# Mutating a minibinder against a DUF4258 protein

The target is a DUF4258 domain-containing protein from Photobacterium.

Target sequence: MYLSKHVQQRMIERGLTINDIDLAIKYGLIVKNKSREDNVVTFERNGIYVIATNGWEPSVITAFVKEYY

Starting binder: QLPLTKRQKEIIERYLKIQAERAPGLSKSEQLYFKHMLIVVAREKDKKGFVEYWLNQLKNHRKSFGLSEETLKDFEEIFKEFYKEIQ

A model of the two together, with the target as the first chain:
């Protein structure tokens, strides 16, 4: 996976580690989601959502923790 | 963390065509998911173990993915062939 420094900064502010994101992409379930772009996928693991491009190396667009459920 | 080889990419591209032939009714997100899983398997050290883990996840959550039983069986057959070849 690829994370820009800007995305990493925002993930730290949200309390997410790079490992949280990596595990969501690797072991997470794809959430059936309304996608604006053909090449964007959403992964979910343990309440952590990762939105990334599809490709040889996924590029992380954003990630967040779902509010209390 | 090594990039995929040219051979691995060629095998992945071939299996994308195999999937399109065997399961032509997949949504765009299902197709993207399938491609993603092929790429992840190619990079995993324990390819067989990861395929077994992931197929079990799809089986347990099939309805949440919107996958038919037929599509799941096609995925199982394709991934079992793929992990043997993608070494």
């Amino acid at each position: 996976m690829y994370l820009s420094k800007h995305v990493q900064q925002r993930m730290i502010e949200r309390g997410l580690t790079i490992n949280d994101i990596d595990l969501a992409i690797k072991y997470g379930l794809i959430v059936k989601n309304k996608s604006r772009e053909d090449n964007v996928v959403t992964f979910e693991r343990n309440g952590i959502y990762v939105i990334a491009t599809n490709g040889w190396e996924p590029s992380v667009i954003t990630a967040f923790v779902k509010e209390y459920y | 963390q090594l990039p995929l080889t040219k051979r691995q990419k060629e095998i992945i591209e071939r299996y994308l065509k195999i999937q399109a032939e065997r399961a032509p009714g997949l949504s765009k997100s299902e197709q993207l998911y399938f491609k993603h899983m092929l790429i992840v398997v190619a990079r995993e050290k324990d390819k067989k173990g990861f395929v077994e883990y992931w197929l079990n996840q799809l089986k347990n959550h099939r309805k949440s993915f919107g996958l038919s039983e037929e599509t799941l069986k096609d995925f199982e057959e394709i991934f079992k062939e793929f992990y043997k070849e993608i070494q």

All structures and binding effects here are computed predictions, not laboratory measurements.

1. Problem: Which way do the binder mutations Ile39→Tyr/Glu44→Asp shift affinity? Solution: Downward; predicted affinity drops. Ile39, in the binder's second helix, packs against target Trp56, while Glu44, in the following loop, forms a salt bridge with target Lys26. The candidate has no reliable pose. Tyrosine may be too bulky or aspartate too short, but the pairing hides which matters.

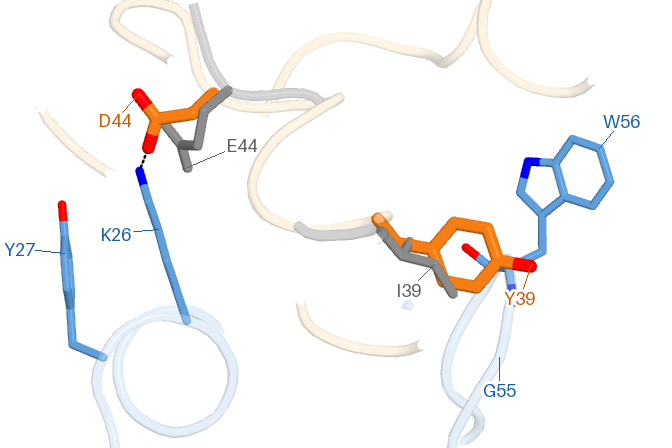
Ile39→Tyr/Glu44→Asp near target Lys26 and Trp56, with old side chains gray, new ones orange and target residues blue. In every panel, a dashed line is a polar contact in that particular model; the text counts only contacts that most of the models share.

2. Problem: What verdict would you give Val40→Thr/Trp54→Phe? Solution: Favourable; predicted binding goes up. Val40 in the second helix grazes target Lys26, and Trp54 in the third grazes target Leu29. Afterwards, Thr40 has no lasting contact and Phe54 only brushes Lys26, so the contacts don't explain the gain. Both mutations enter the running best.

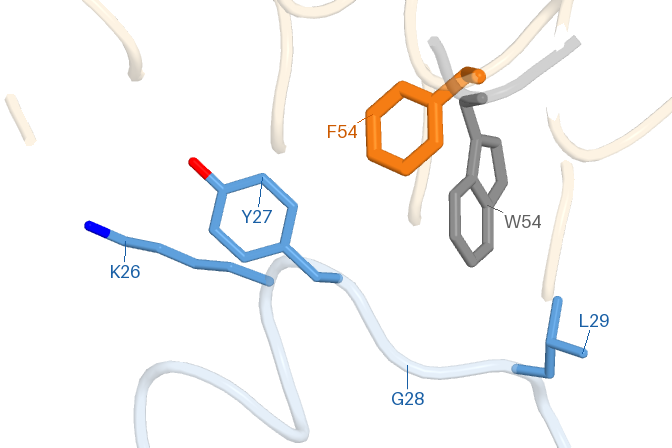
Trp54→Phe near target Lys26, Tyr27 and Leu29.

3. Problem: Would ordering His61→Glu give me a better binder? Solution: No, a worse one is predicted. The third-helix histidine rests against target Leu29, which glutamate hardly reaches. A carboxylate is probably a poor neighbour for this hydrophobic side chain.

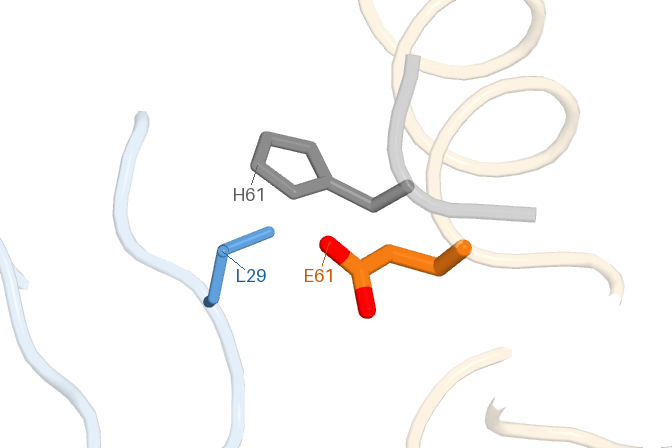
His61→Glu beside target Leu29.

4. Problem: How does Leu4→Phe/Phe50→Tyr change affinity? Solution: It is predicted to lower it sharply. Leu4, in the binder's opening loop, lies against target Trp56, and third-helix Phe50 against target Tyr27. No dependable pose emerges; the larger ring or the added hydroxyl could be responsible.

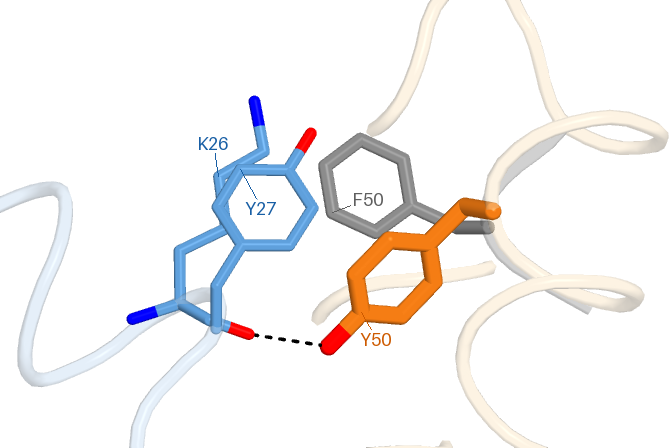
Phe50→Tyr near target Lys26 and Tyr27.

5. Problem: True or false: Leu32→Phe/Tyr33→Phe would cost the binder some binding. Solution: True, a large loss is predicted. In the second helix, Leu32 packs against target Val41 and Asn54, and Tyr33 against target Leu29 and Ile30. The candidate's placement is uncertain, leaving crowding at 32 and the missing hydroxyl at 33 as possible causes.

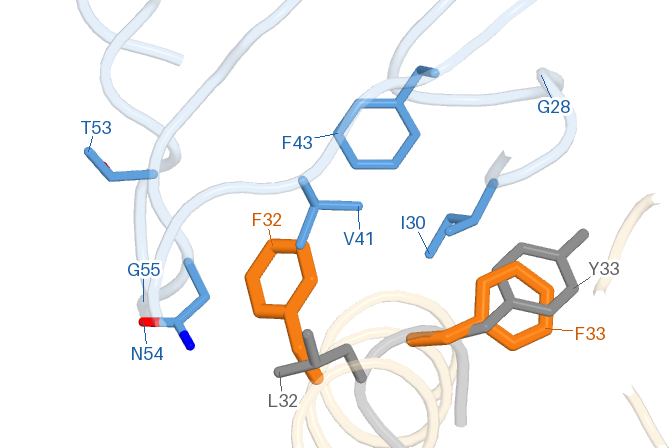
Leu32→Phe/Tyr33→Phe near target Ile30, Val41, Phe43 and Asn54.

6. Problem: What's the effect of Tyr33→Trp on binding? Solution: Negative, and strongly so in the prediction. Tyrosine's packing on target Leu29 and Ile30 gives way to a complex with no trustworthy pose. The indole is probably too large for this spot.

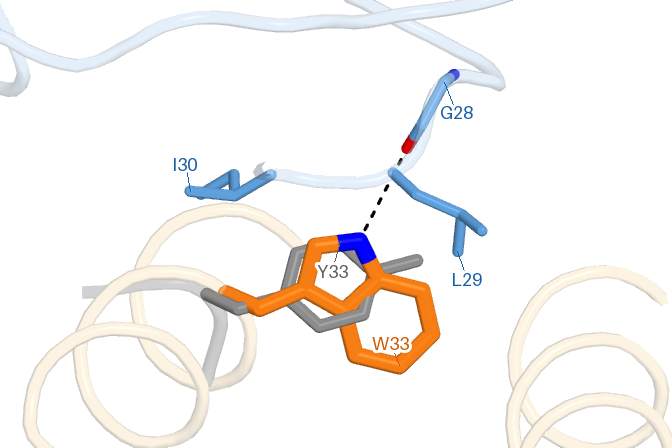
Tyr33→Trp beside target Gly28, Leu29 and Ile30.

7. Problem: Predict the direction in which Tyr33→Asn/Ser64→His shifts affinity. Solution: Upward; computed affinity rises. Asn33 keeps tyrosine's packing and adds a hydrogen bond to the backbone of target Ile30. In the third helix, Ser64 only skims target Lys32, whereas histidine reaches target Val31, Tyr49 and Tyr68 and hydrogen bonds to target Glu44. Binder His36 and Thr40 also gain bonds to the target backbone, though the first helix loses contact with target Trp56. Either new side chain could be helping, and both join the running best.

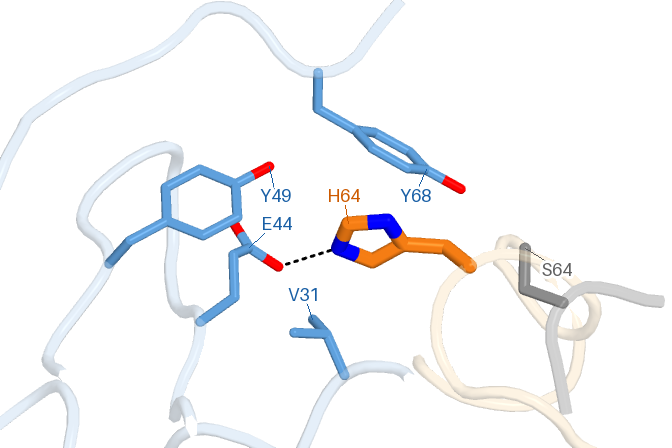
Ser64→His near target Val31, Glu44, Tyr49 and Tyr68, with the old binder overlaid on the new pose.

8. Problem: How would you judge Asn33→Gln? Solution: Neutral; predicted binding is flat. The longer amide preserves the packing on target Leu29 and Ile30 and the backbone hydrogen bond, suggesting that either length serves. The running best keeps asparagine.

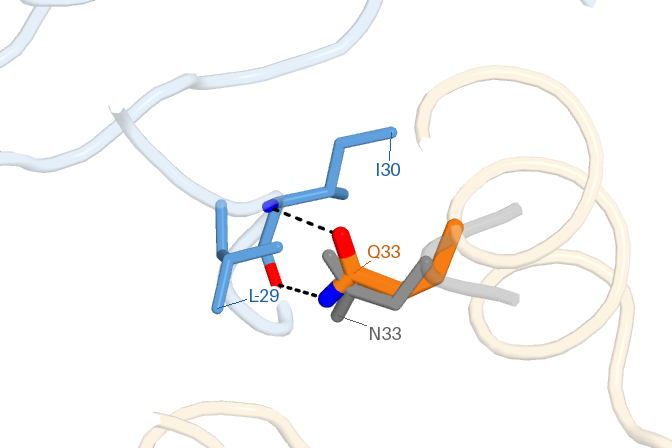
Asn33→Gln beside target Leu29 and Ile30.

9. Problem: Is Ile39→Ser/Phe54→Ile worth ordering? Solution: No, it is expected to bind far worse. In the running best, Ile39 meets target Trp56, and Phe54 now sits against target Tyr27 and Leu29. Both replacements shrink a hydrophobic contact surface, which may explain why no convincing pose is found.

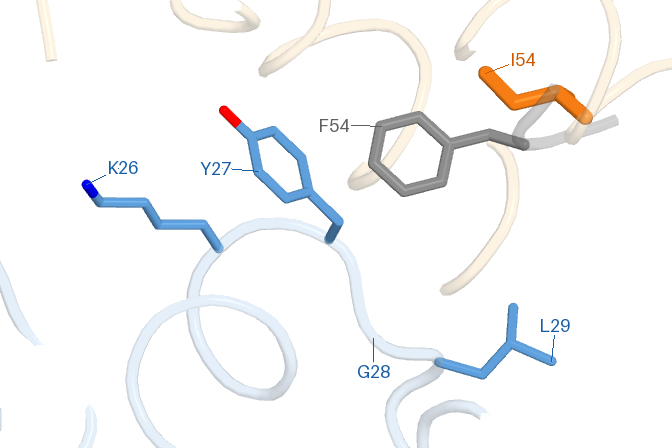
Phe54→Ile near target Lys26, Tyr27 and Leu29.

10. Problem: What does Asn33→Arg/Phe65→Val do to affinity? Solution: It lowers predicted affinity a great deal. Arg33 keeps the bond to the target Ile30 backbone but leaves target Leu29. Third-helix Phe65 spans target Leu29, Ile30 and Val31, while valine reaches only Leu29. Thinner coverage of this hydrophobic stretch is a plausible cause, and both mutations contribute to it.

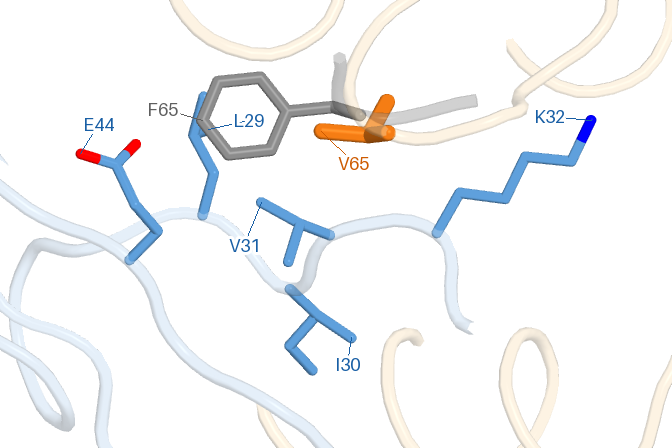
Phe65→Val near target Leu29, Ile30 and Val31.

11. Problem: True or false: Lys35→Arg would weaken binding. Solution: False; it is predicted to gain binding. The second-helix lysine has no persistent target contact, but arginine hydrogen bonds to the backbone of target Asn54, probably thanks to its reach and guanidinium group. Binder Lys9 and Ile12 return to target Trp56, although Thr40 loses its backbone bond. Arg35 is carried forward.

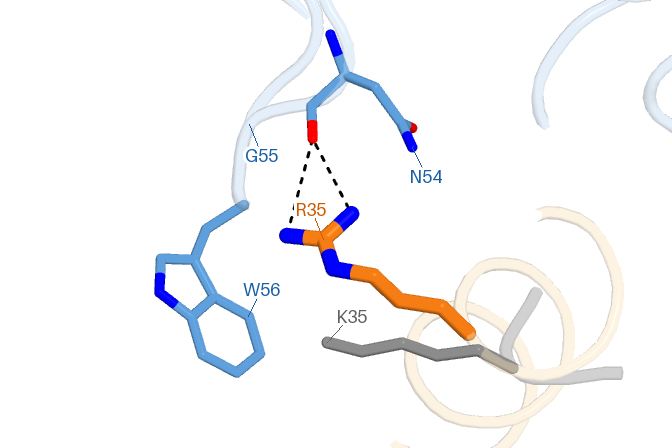
Lys35→Arg near target Asn54, Gly55 and Trp56.

12. Problem: What is the effect of Asn33→Gln/Ile39→Lys? Solution: Negative, by prediction. Gln33 retains the backbone bond to target Ile30 but stops packing against it. Lys39 stays on target Trp56 and adds a bond to the target Gly55 backbone. Since glutamine alone was neutral earlier, suspicion falls on lysine, whose charged chain may suit the indole less than isoleucine does.

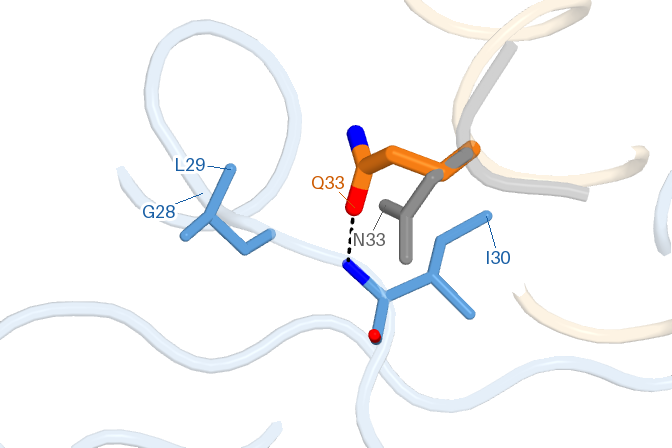
Asn33→Gln beside target Gly28, Leu29 and Ile30.

13. Problem: Which way does Glu13→Asn move affinity? Solution: Downward, according to the prediction. The first-helix glutamate lies against target Trp56, while the shorter asparagine scarcely meets it, so reach may matter. The salt bridge from binder Glu44 to target Lys26 also disappears.

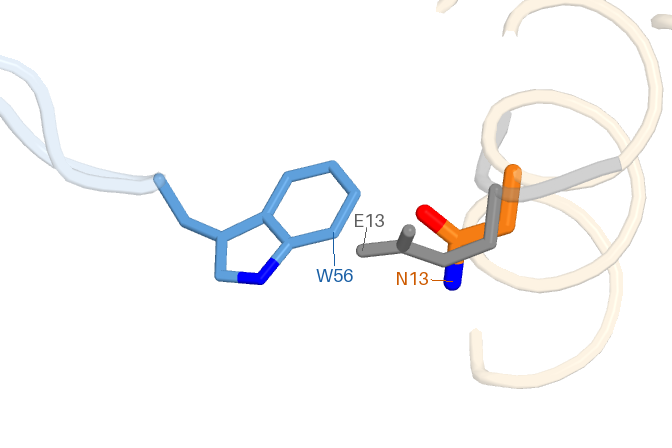
Glu13→Asn beside target Trp56.

14. Problem: What is your verdict on Glu13→Met/Ile39→Leu? Solution: Very unfavourable; modelled binding falls steeply. Both original residues contact target Trp56, and the candidate cannot be placed with confidence. Methionine and leucine are reasonable partners for an indole, so greasiness alone seems insufficient, though neither is tested separately.

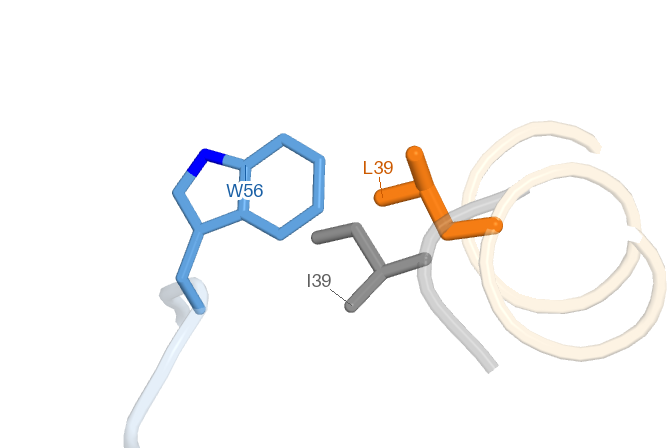
Ile39→Leu beside target Trp56.

15. Problem: Would Ser29→Leu give me a better binder? Solution: No, an equivalent one is predicted. The second-helix serine just brushes target Lys32, while leucine packs against target Ile30, Val31 and Lys32. However, binder His64 loses target Val31 and Glu44, and binder Met37 loses target Leu29. The gains and losses may cancel, and serine stays.

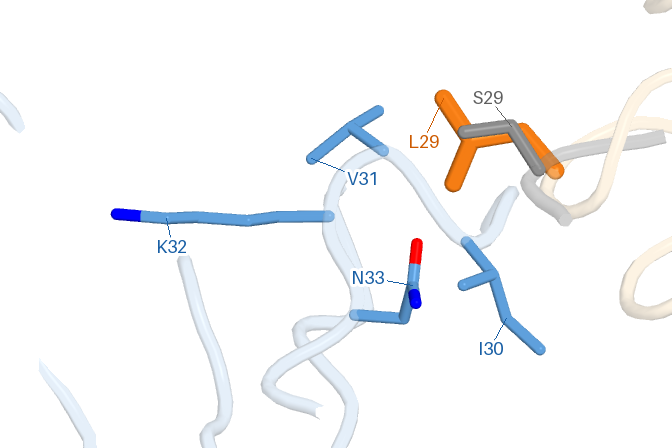
Ser29→Leu near target Ile30, Val31, Lys32 and Asn33.

16. Problem: How does Phe50→Ser/His64→Met alter affinity? Solution: It lowers computed affinity. Phe50 covers target Lys26 and Tyr27, but serine only grazes Tyr27. Met64 keeps neither histidine's packing on target Val31 nor its hydrogen bond to target Glu44. Either loss could account for the drop.

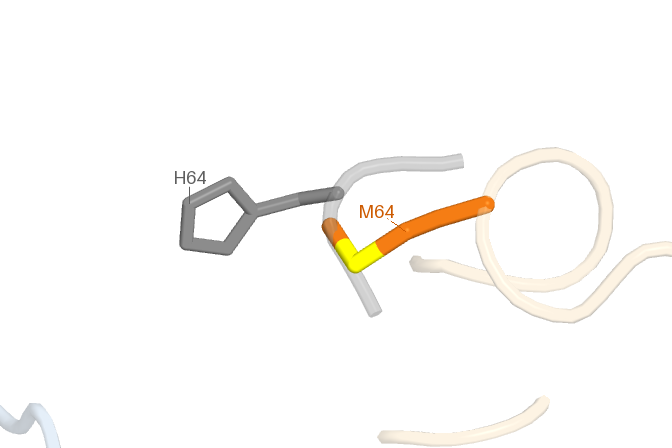
His64→Met, with the old binder overlaid on the new pose and no target residue near enough to draw.

17. Problem: True or false: Asn33→Gln/Met37→Ala would sacrifice binding. Solution: True, the predicted loss is large. Gln33 preserves asparagine's contacts, but second-helix Met37 packs on target Leu29 and alanine cannot reach it. Binder Phe54 leaves Leu29 too, and His36 loses its bond to the target Gly28 backbone. Given glutamine's earlier neutrality, the missing methionine is the likelier cause.

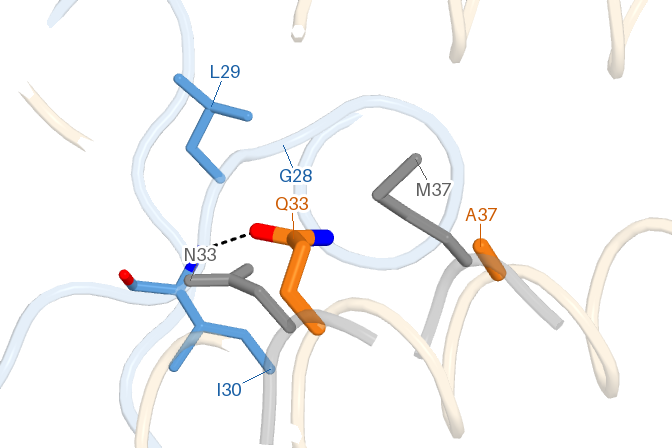
Asn33→Gln/Met37→Ala near target Gly28, Leu29 and Ile30.

18. Problem: What's the effect of Glu13→Tyr/Tyr53→Phe? Solution: Negative, in the model. Tyr13 still contacts target Trp56, and third-helix Phe53 still packs against target Tyr27. Removing the Tyr53 hydroxyl, however, removes a hydrogen bond to the Tyr27 backbone. That may matter, though position 13 could share the blame.

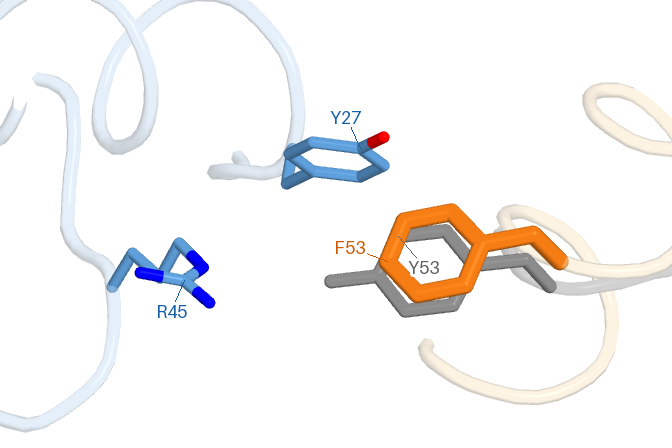
Tyr53→Phe near target Tyr27 and Arg45.

19. Problem: Predict how Thr40→Val shifts affinity. Solution: Far downward in the prediction. Valine packs against target Lys26, which threonine only skims, yet binder Glu44 loses its salt bridge to that lysine and His36 its packing on target Ile25. The hydroxyl may suit this polar neighbourhood better than a methyl. This reversal also suggests that Thr40 contributed to the gain in candidate 2.

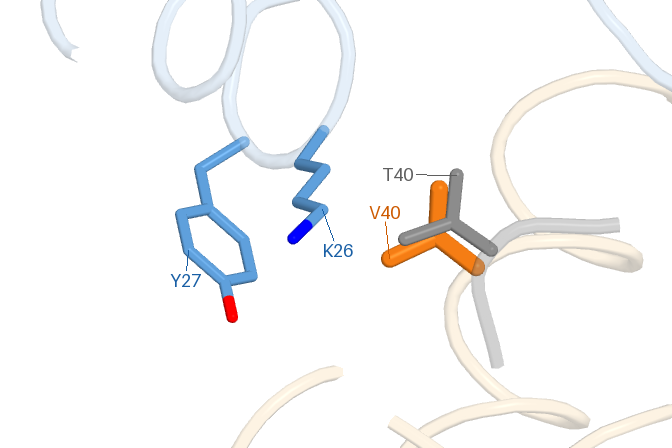
Thr40→Val beside target Lys26 and Tyr27.

The best design overall is candidate 11, carrying Tyr33→Asn/Lys35→Arg/Val40→Thr/Trp54→Phe/Ser64→His. It has a confidently modelled interface and is predicted to bind far better than the start.

Final binder: QLPLTKRQKEIIERYLKIQAERAPGLSKSEQLNFRHMLITVAREKDKKGFVEYFLNQLKNHRKHFGLSEETLKDFEEIFKEFYKEIQ

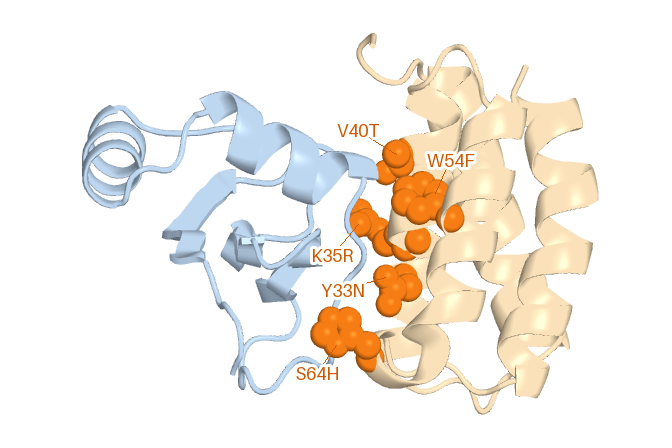
The final complex, with the target pale blue, the binder pale orange and side chains that differ from the start as orange spheres.

The predictions favor hydrophobic cover over the target's Tyr27 to Val31 stretch, supplied by binder Met37, Phe50, Phe54 and Phe65, with Leu32 reaching target Ile30 and Val41. Target Trp56 forms a second patch, met by binder Leu4, Lys9, Ile12, Glu13 and Ile39. Every candidate replacing Ile39 fares worse, though always with another mutation alongside.

They also favor hydrogen bonds to the target's backbone: an amide at binder position 33 for Ile30, arginine at 35 for Asn54, histidine at 36 for Ile25 and Gly28, and tyrosine at 53 for Tyr27. Among polar side chains, binder His64 pairs with target Glu44, binder Arg43 with target Glu57, and binder Glu44 with target Lys26, beside which threonine is preferred at 40.

The clearest things to avoid are tryptophan at 33, valine at 40, glutamate at 61 and asparagine at 13. Paired mutations also warn against shrinking the hydrophobic side chains at 37, 50, 54 and 65. Extra packing alone does not ensure better predicted binding when existing contacts are lost in exchange.